The target is a SnoaL-like domain-containing protein.

Target sequence: MTGDERTADVEPALRSYGVSVESIDGDDPLDLTYMTAFPGREIHRGEIGRALNALIDRAEADEWDPVRVEGTVVRSPGDVLGTWHAEAEWFEELIRYEISETEFSSRVLETVTHEADAGADPGDSPDDATAGETEPEGDR

Starting binder sequence: SIREELRRIFEEYGVFGLVDILSEIIVKEIIRRNPERGFSEEDIFRIRRSVARILRRALFDLEEALQ

Predicted complex (target, then binder):
């Protein structure tokens, strides 16, 4: 009940900002899966922005306490295009104006990993077992 | 040119990049046009937050409508 109610509360906001939510699992981290309106080889950056803005609006209204958000982008059920994430601290810092809008966007975009590139990435030097200390700026 | 720089920022950072630039300009202009008001740090924070929210909503709505 507890996590499900909060999860259901953010879903209408996401949909109102044009995000086709397929599922939301958990509430910390928030595991968001959505179907892109722009199927192709790359994640549409505008859709990421709209999802983030929906969450920012809820947080600024004290209707959502920021948590880590893990976004999975699918072209259709089971066809993963890629992933991205945003840390709870990034939302909090943005809301307090401790980081700029540009810095916030840059941090999230650096986490974008495409499914096609994920296979190549582990083959290079991916064995950072300590939680992937490799920075989110993508090594692709 | 300024137009080319704004296009590059939009391509690289999306709406968030434009909000950053526009909100700074708008907030500075509000302060400049009202020198007698003596805006506090708290006032400026509230104005900037309000401007950013309005810009994000408008620009994301426009982006969605054009796609």
């Amino acid at each position: 009940m507890t996590g499900d109610e909060r999860t259901a509360d953010v879903e209408p906001a996401l949909r109102s900002y044009g995000v086709s939510v397929e599922s939301i699992d958990g509430d910390d981290p928030l595991d968001l899966t959505y179907m892109t309106a722009f199927p192709g080889r790359e994640i549409h950056r505008g859709e990421i922005g709209r999802a983030l803005n929906a969450l920012i609006d809820r947080a600024e209204a004290d209707e959502w306490d920021p948590v880590r958000v893990e976004g999975t982008v699918v072209r259709s059920p089971g066809d993963v295009l890629g992933t991205w994430h945003a840390e709870a601290e990034w939302f909090e810092e943005l809301i307090r104006y401790e980081i700029s809008e540009t810095e916030f966007s840059s941090r999230v975009l650096e986490t974008v990993t495409h499914e096609a590139d994920a296979g190549a990435d582990p083959g290079d030097s991916p064995d950072d077992a300590t939680a992937g200390e490799t920075e989110p700026e993508g090594d692709r | 040119s300024i137009r080319e720089e704004l296009r590059r920022i939009f391509e690289e950072y999306g709406v968030f990049g434009l909000v950053d630039i526009l909100s700074e300009i708008i907030v500075k202009e509000i302060i400049r046009r009202n020198p007698e008001r003596g805006f506090s740090e708290e006032d400026i924070f509230r104005i900037r937050r309000s401007v950013a929210r309005i810009l994000r909503r408008a620009l994301f709505d426009l982006e969605e409508a054009l796609q």

All structures and binding outcomes here are computed predictions, and none comes from an experiment.

## Candidate 1: V19I

V19I on the binder raises predicted binding over the starting sequence. In helix 2, isoleucine rests against target E101 just as valine does, and its extra carbon may improve the fit. Nearby contacts also rearrange: binder F16 reaches target N53, while binder F60 leaves target G49 and N53 for Y17. This candidate becomes the parent sequence, on which new edits are made.

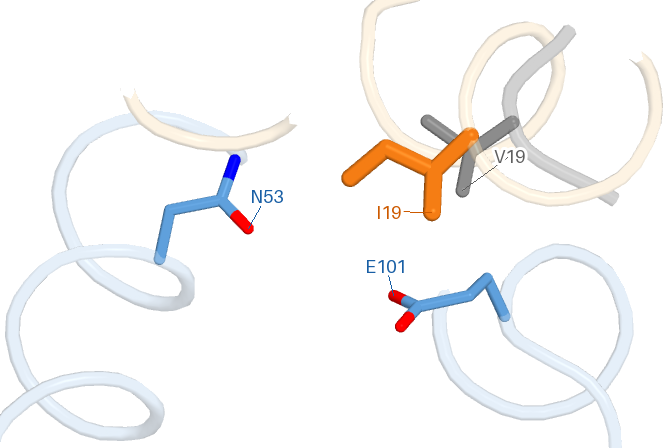
V19I beside target N53 and E101, with the old side chain gray, the new one orange and target residues blue. The close-ups each come from a single predicted structure, whose polar contacts are dashed; some don't hold up in repeat predictions, and the text doesn't count them.

## Candidate 2: R49W

The R49W variant is predicted to be a far worse binder than the parent sequence. Binder R49, in helix 3, only grazes target E60, I95 and Y97, yet tryptophan leaves no reliable bound arrangement. A rigid, neutral ring may suit the surroundings of that glutamate less well than a flexible cation.

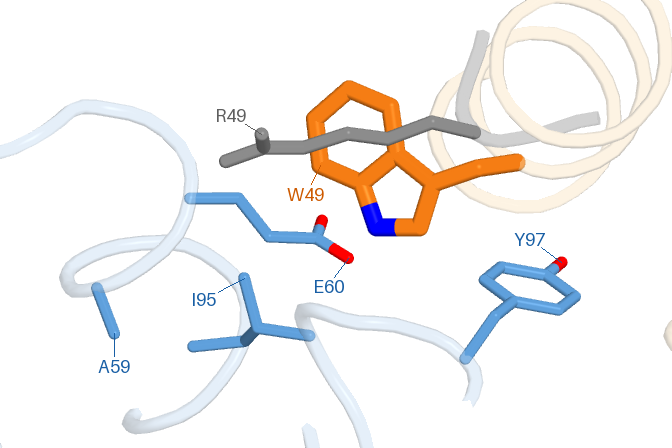
R49W overlaid on the parent pose, near target E60, I95 and Y97.

## Candidate 3: V15I/I19V/F60L/E63W

For V15I/I19V/F60L/E63W, predicted binding strength shrinks sharply, and the binder cannot be placed with confidence. The edits undo the earlier gain at binder position 19 and remove the F60 ring from target Y17 and R50. Binder V15 and E63 have little contact to lose, but no edit can be singled out.

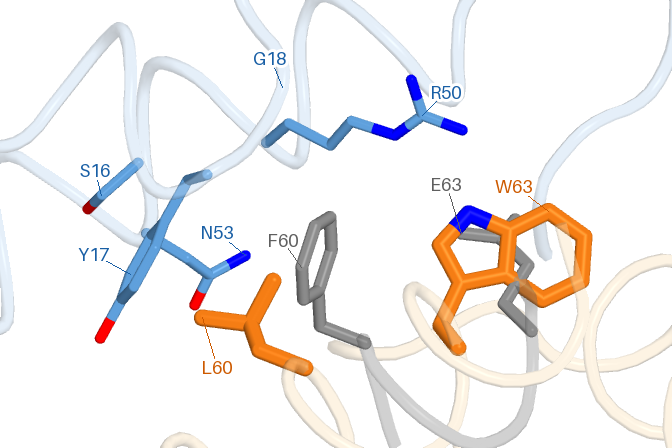
F60L and E63W with target Y17, R50 and N53.

## Candidate 4: F45R

F45R on the binder lowers predicted binding. The helix 3 phenylalanine lies against target Y97, whereas arginine merely brushes target R96. Lost packing against the tyrosine is a likely cause, and the parent sequence keeps F45.

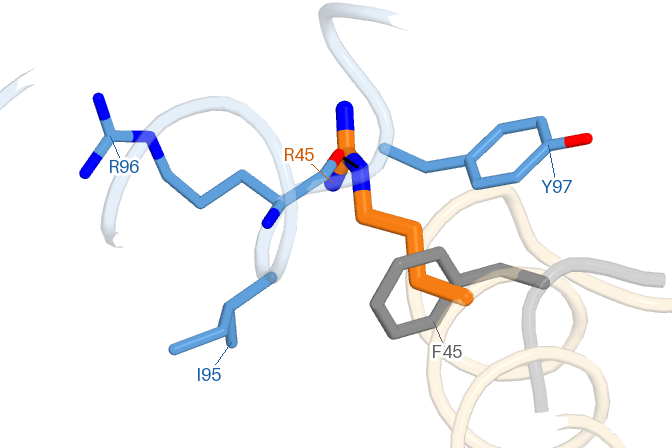
F45R beside target I95, R96 and Y97.

## Candidate 5: D20N/F45Y/R57Q/E64R

The D20N/F45Y/R57Q/E64R variant is modelled as a much poorer binder, with no dependable pose. Binder D20, in helix 2, hydrogen bonds to target T102 and the backbone of E101 and T102, a role neutral asparagine may fill less well. E64R also brings positive charge near target R50, though the separate effects are unknown.

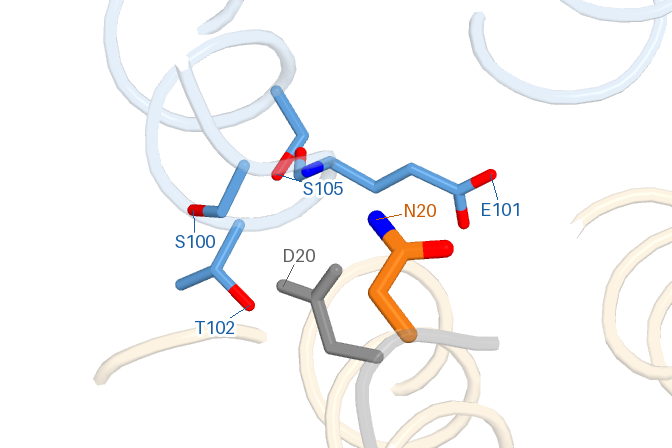
D20N beside target S100, E101 and T102.

## Candidate 6: I26V/F60D

For I26V/F60D, computed binding strength falls steeply and the pose becomes uncertain. Binder I26 has no lasting target contact, while F60 leans on target Y17 and R50. Aspartate may be costly to shield from water there, although a change within the binder from I26V cannot be excluded.

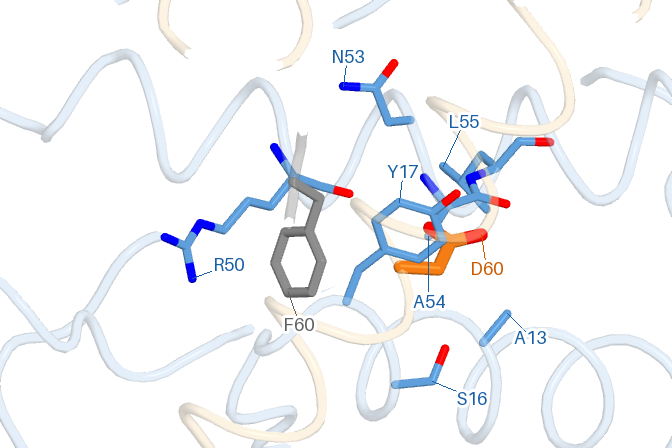
F60D overlaid on the parent pose, near target S16, Y17 and R50.

## Candidate 7: R49Y/E64Y

R49Y/E64Y on the binder sends predicted binding far down, leaving no trustworthy complex. Each tyrosine replaces a helix 3 charge lying loosely beside an opposite one: binder R49 near target E60, and binder E64 near target R50. Such attraction may matter even without close contact.

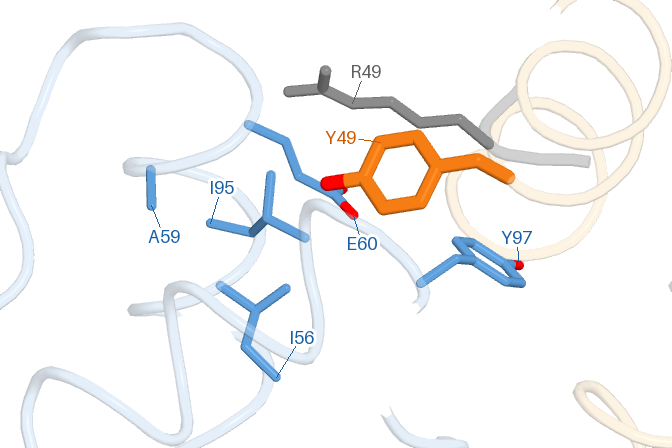
R49Y overlaid on the parent pose, near target E60, I95 and Y97.

## Candidate 8: E11K/V15M/D20L/R56E

The E11K/V15M/D20L/R56E variant is expected to bind far worse than the parent sequence, and its placement is unresolved. Leucine cannot make the side-chain hydrogen bonds of binder D20. R56E puts an acid where arginine forms salt bridges with target E60 and E101, probably turning attraction into repulsion. Either edit could contribute.

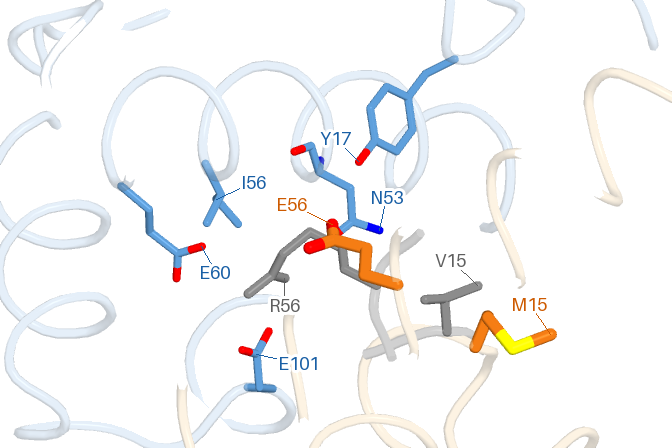
R56E and V15M overlaid on the parent pose, near target N53, E60 and E101.

## Candidate 9: R56N

For R56N, predicted binding strength drops heavily, and no convincing pose remains. From helix 3, binder R56 hydrogen bonds to target N53, lies along I56 and pairs with E60 and E101. Asparagine is polar but short and neutral, so this isolated edit suggests that reach and positive charge matter here.

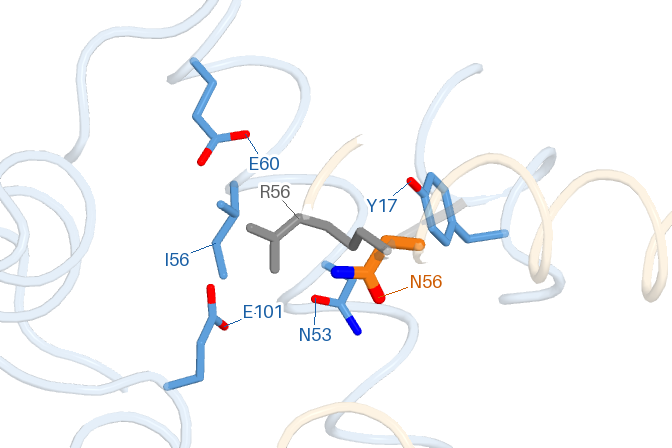
R56N overlaid on the parent pose, near target N53, I56, E60 and E101.

## Candidate 10: F45M

F45M on the binder reduces predicted binding. Methionine still touches target Y97, so the contacts alone do not explain the loss. Taken with F45R, the result suggests that a flat ring fits this tyrosine better than a flexible chain. The parent sequence still carries only V19I.

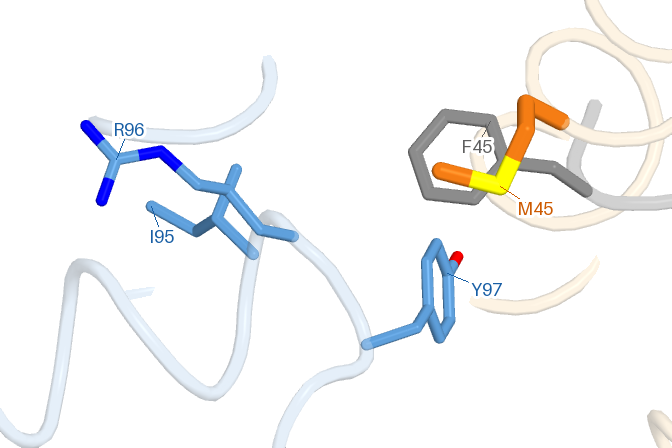
F45M beside target I95, R96 and Y97.

## Candidate 11: F60N/E63W

The F60N/E63W variant is predicted to be a far better binder and becomes the parent sequence. Binder N60 keeps the contact with target Y17 but gives up R50, and W63, like the glutamate before it, has no consistent partner. Earlier in helix 3, binder R49 gains a salt bridge with target D62, and binder R53 meets target A61. The helix may sit better overall, but neither edit can take the credit alone.

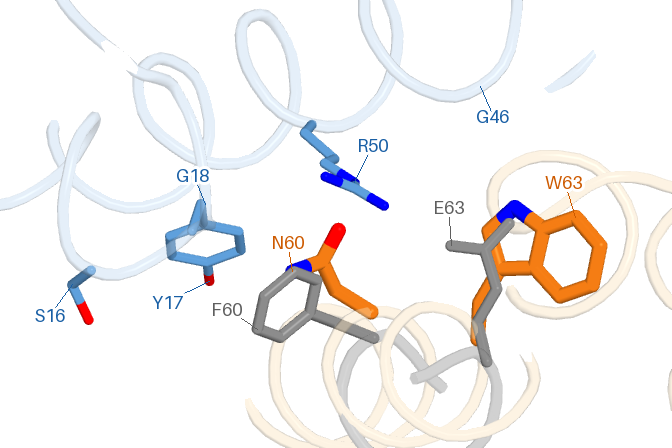
F60N and E63W with target S16, Y17, G46 and R50.

## Candidate 12: G17N/R53S/R56Q/Q67Y

For G17N/R53S/R56Q/Q67Y, modelled binding strength shrinks greatly, without a credible pose. Binder G17 and Q67 only skim the target, but binder R53 pairs with target D57, and binder R56 with target E60 and E101. Removing these cations from an acidic surface is the likeliest cause, in keeping with R56N.

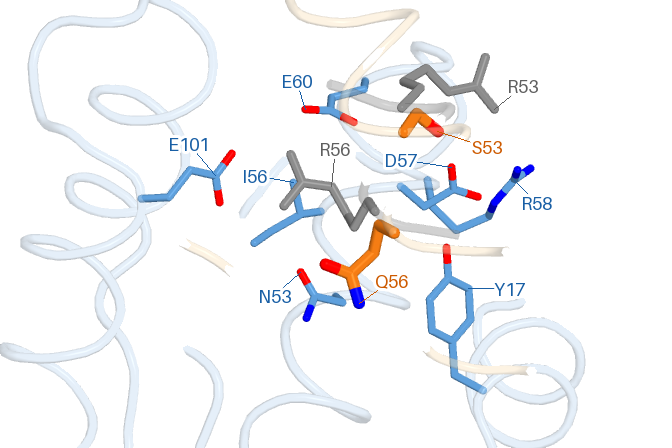
R56Q and R53S overlaid on the parent pose, near target D57, E60 and E101.

## Candidate 13: R49K/R57N/N60L/E64D

R49K/R57N/N60L/E64D on the binder cuts predicted binding severely, and the pose moves. Binder K49 still touches target E60 but lacks arginine's hydrogen bonds and its salt bridge to target D62, while binder R53 stops packing against target E60 and A61. New contacts, including binder L60 against target G49, R50 and N53 and binder D64 paired with target R50, apparently do not compensate.

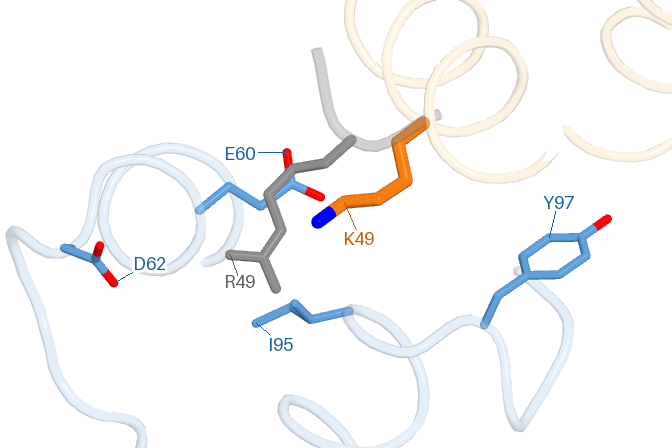
R49K beside target E60, D62 and Y97.

## Candidate 14: Y13L/V15E/G17K/L59F

The Y13L/V15E/G17K/L59F variant is computed to be a better binder and becomes the parent sequence. In the binder loop before helix 2, L13 settles against target S105 and L109, where tyrosine has no stable contact. Binder E15 turns valine's faint touch on target N53 into a hydrogen bond and adds a salt bridge with target R50.

Binder K17 and F59 hardly reach the target. Elsewhere, binder W63 now meets target F38 and H44, and binder N60 hydrogen bonds to the backbone of target S16. The gain may be shared among these changes.

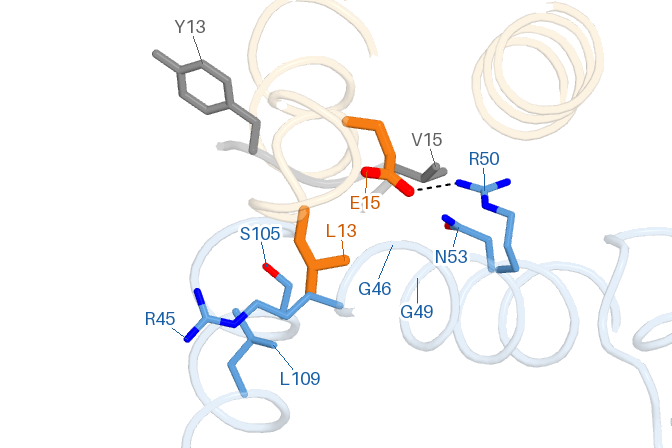
Y13L and V15E near target R50, N53, S105 and L109, with the previous binder overlaid on the new pose.

## Candidate 15: L13K

For L13K, predicted binding strength declines sharply. Lysine loses leucine's packing against target S105 and L109 and finds no replacement. Since tyrosine also fails to hold this patch consistently, a compact nonpolar side chain appears to suit it.

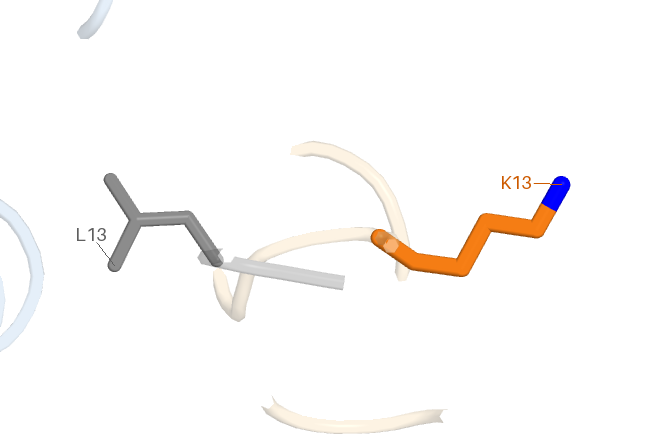
L13K, with the previous binder overlaid on the new pose.

## Candidate 16: F16R

F16R on the binder brings predicted binding far down. The helix 2 phenylalanine nestles among target G49, L52, N53, E101, F104 and S105. Arginine adds hydrogen bonds and a salt bridge with target E101, but abandons L52 and F104, and binder L13 loses its packing too. Polar bonds seem a poor exchange for filling this partly hydrophobic pocket.

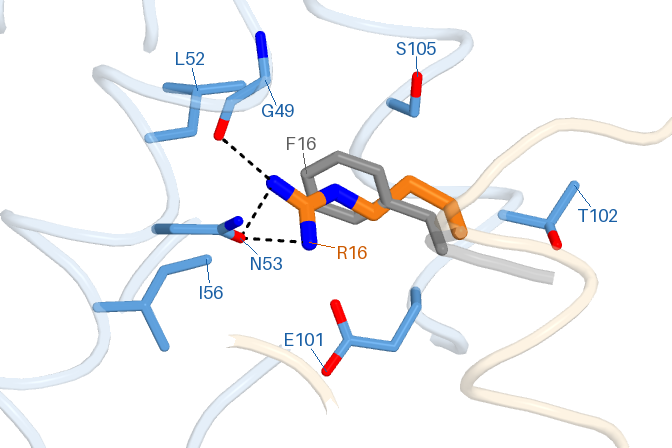
F16R among target G49, L52, N53, E101 and S105.

## Candidate 17: E5A/K17E/F45R/D61A

The E5A/K17E/F45R/D61A variant is predicted to be a much weaker binder than the parent sequence. Binder positions 5, 17 and 61 have little or no target contact before or after. Binder R45 stays against target Y97 this time, but binder R49 loses its packing and hydrogen bond with target E60. F45R, unfavorable alone, plausibly explains part of the loss.

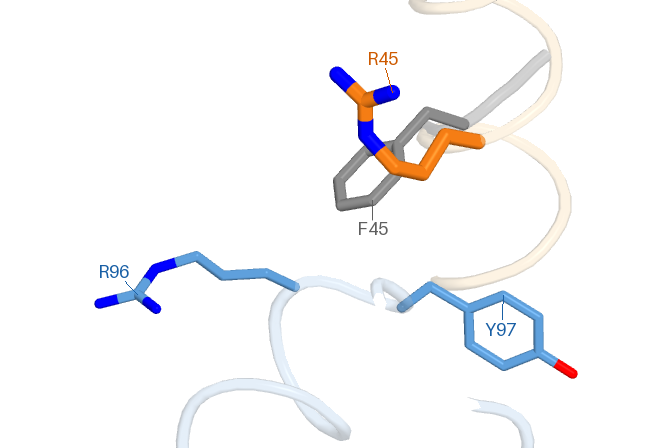
F45R near target R96 and Y97, with the previous binder overlaid on the new pose.

## Candidate 18: K17I/I19T/A58V/N60Y

For K17I/I19T/A58V/N60Y, expected binding strength falls a long way, so the parent sequence stands. Binder Y60 lies against target Y17 and R50 but lacks asparagine's hydrogen bonds to S16 and R50. Binder T19 offers target E101 less nonpolar surface, and salt bridges to target D57 and D62 disappear. These losses may outweigh the new packing of binder I17 against target T102.

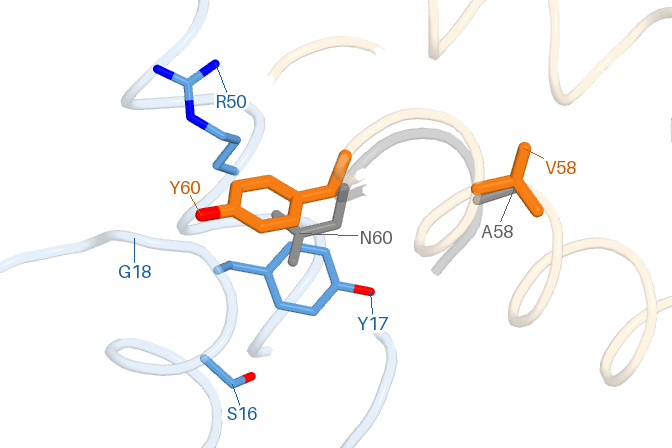
N60Y and A58V with target S16, Y17 and R50.

## The resulting design

Candidate 14 is the best overall, with far better predicted binding than the start and a confidently modelled interface. It carries Y13L/V15E/G17K/V19I/L59F/F60N/E63W.

Final binder sequence: SIREELRRIFEELGEFKLIDILSEIIVKEIIRRNPERGFSEEDIFRIRRSVARILRRAFNDLWEALQ

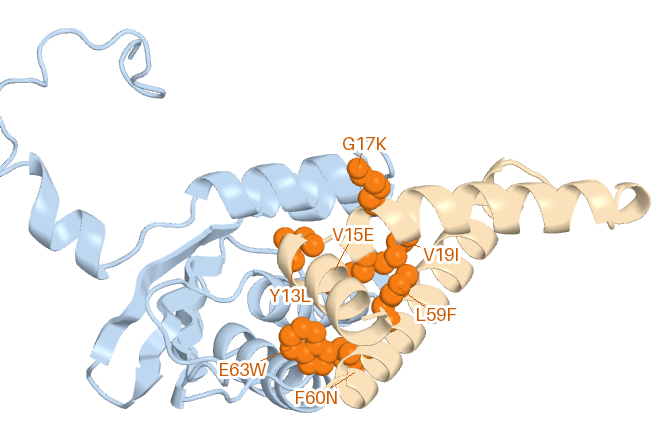
The final complex, with the target pale blue, the binder pale orange and side chains that differ from the start as orange spheres.

The predictions favor nonpolar anchors on the binder: leucine at 13 against target L109, phenylalanine at 16 beside target L52 and F104, isoleucine at 19 against target E101, and phenylalanine at 45 on target Y97. They also favor arginines at binder positions 49, 53 and 56, facing the acidic target residues D57, E60, D62 and E101, although position 53 is never edited alone.

Grouped edits give more tentative support to binder E15 near target R50, binder D20 for hydrogen bonds around target T102, a small neutral amide at binder position 60 beside target S16 and Y17, and binder W63 against target F38 and H44. The predictions argue against placing charges at the nonpolar anchors, aromatic rings at binder position 49, or neutral or acidic residues at binder position 56.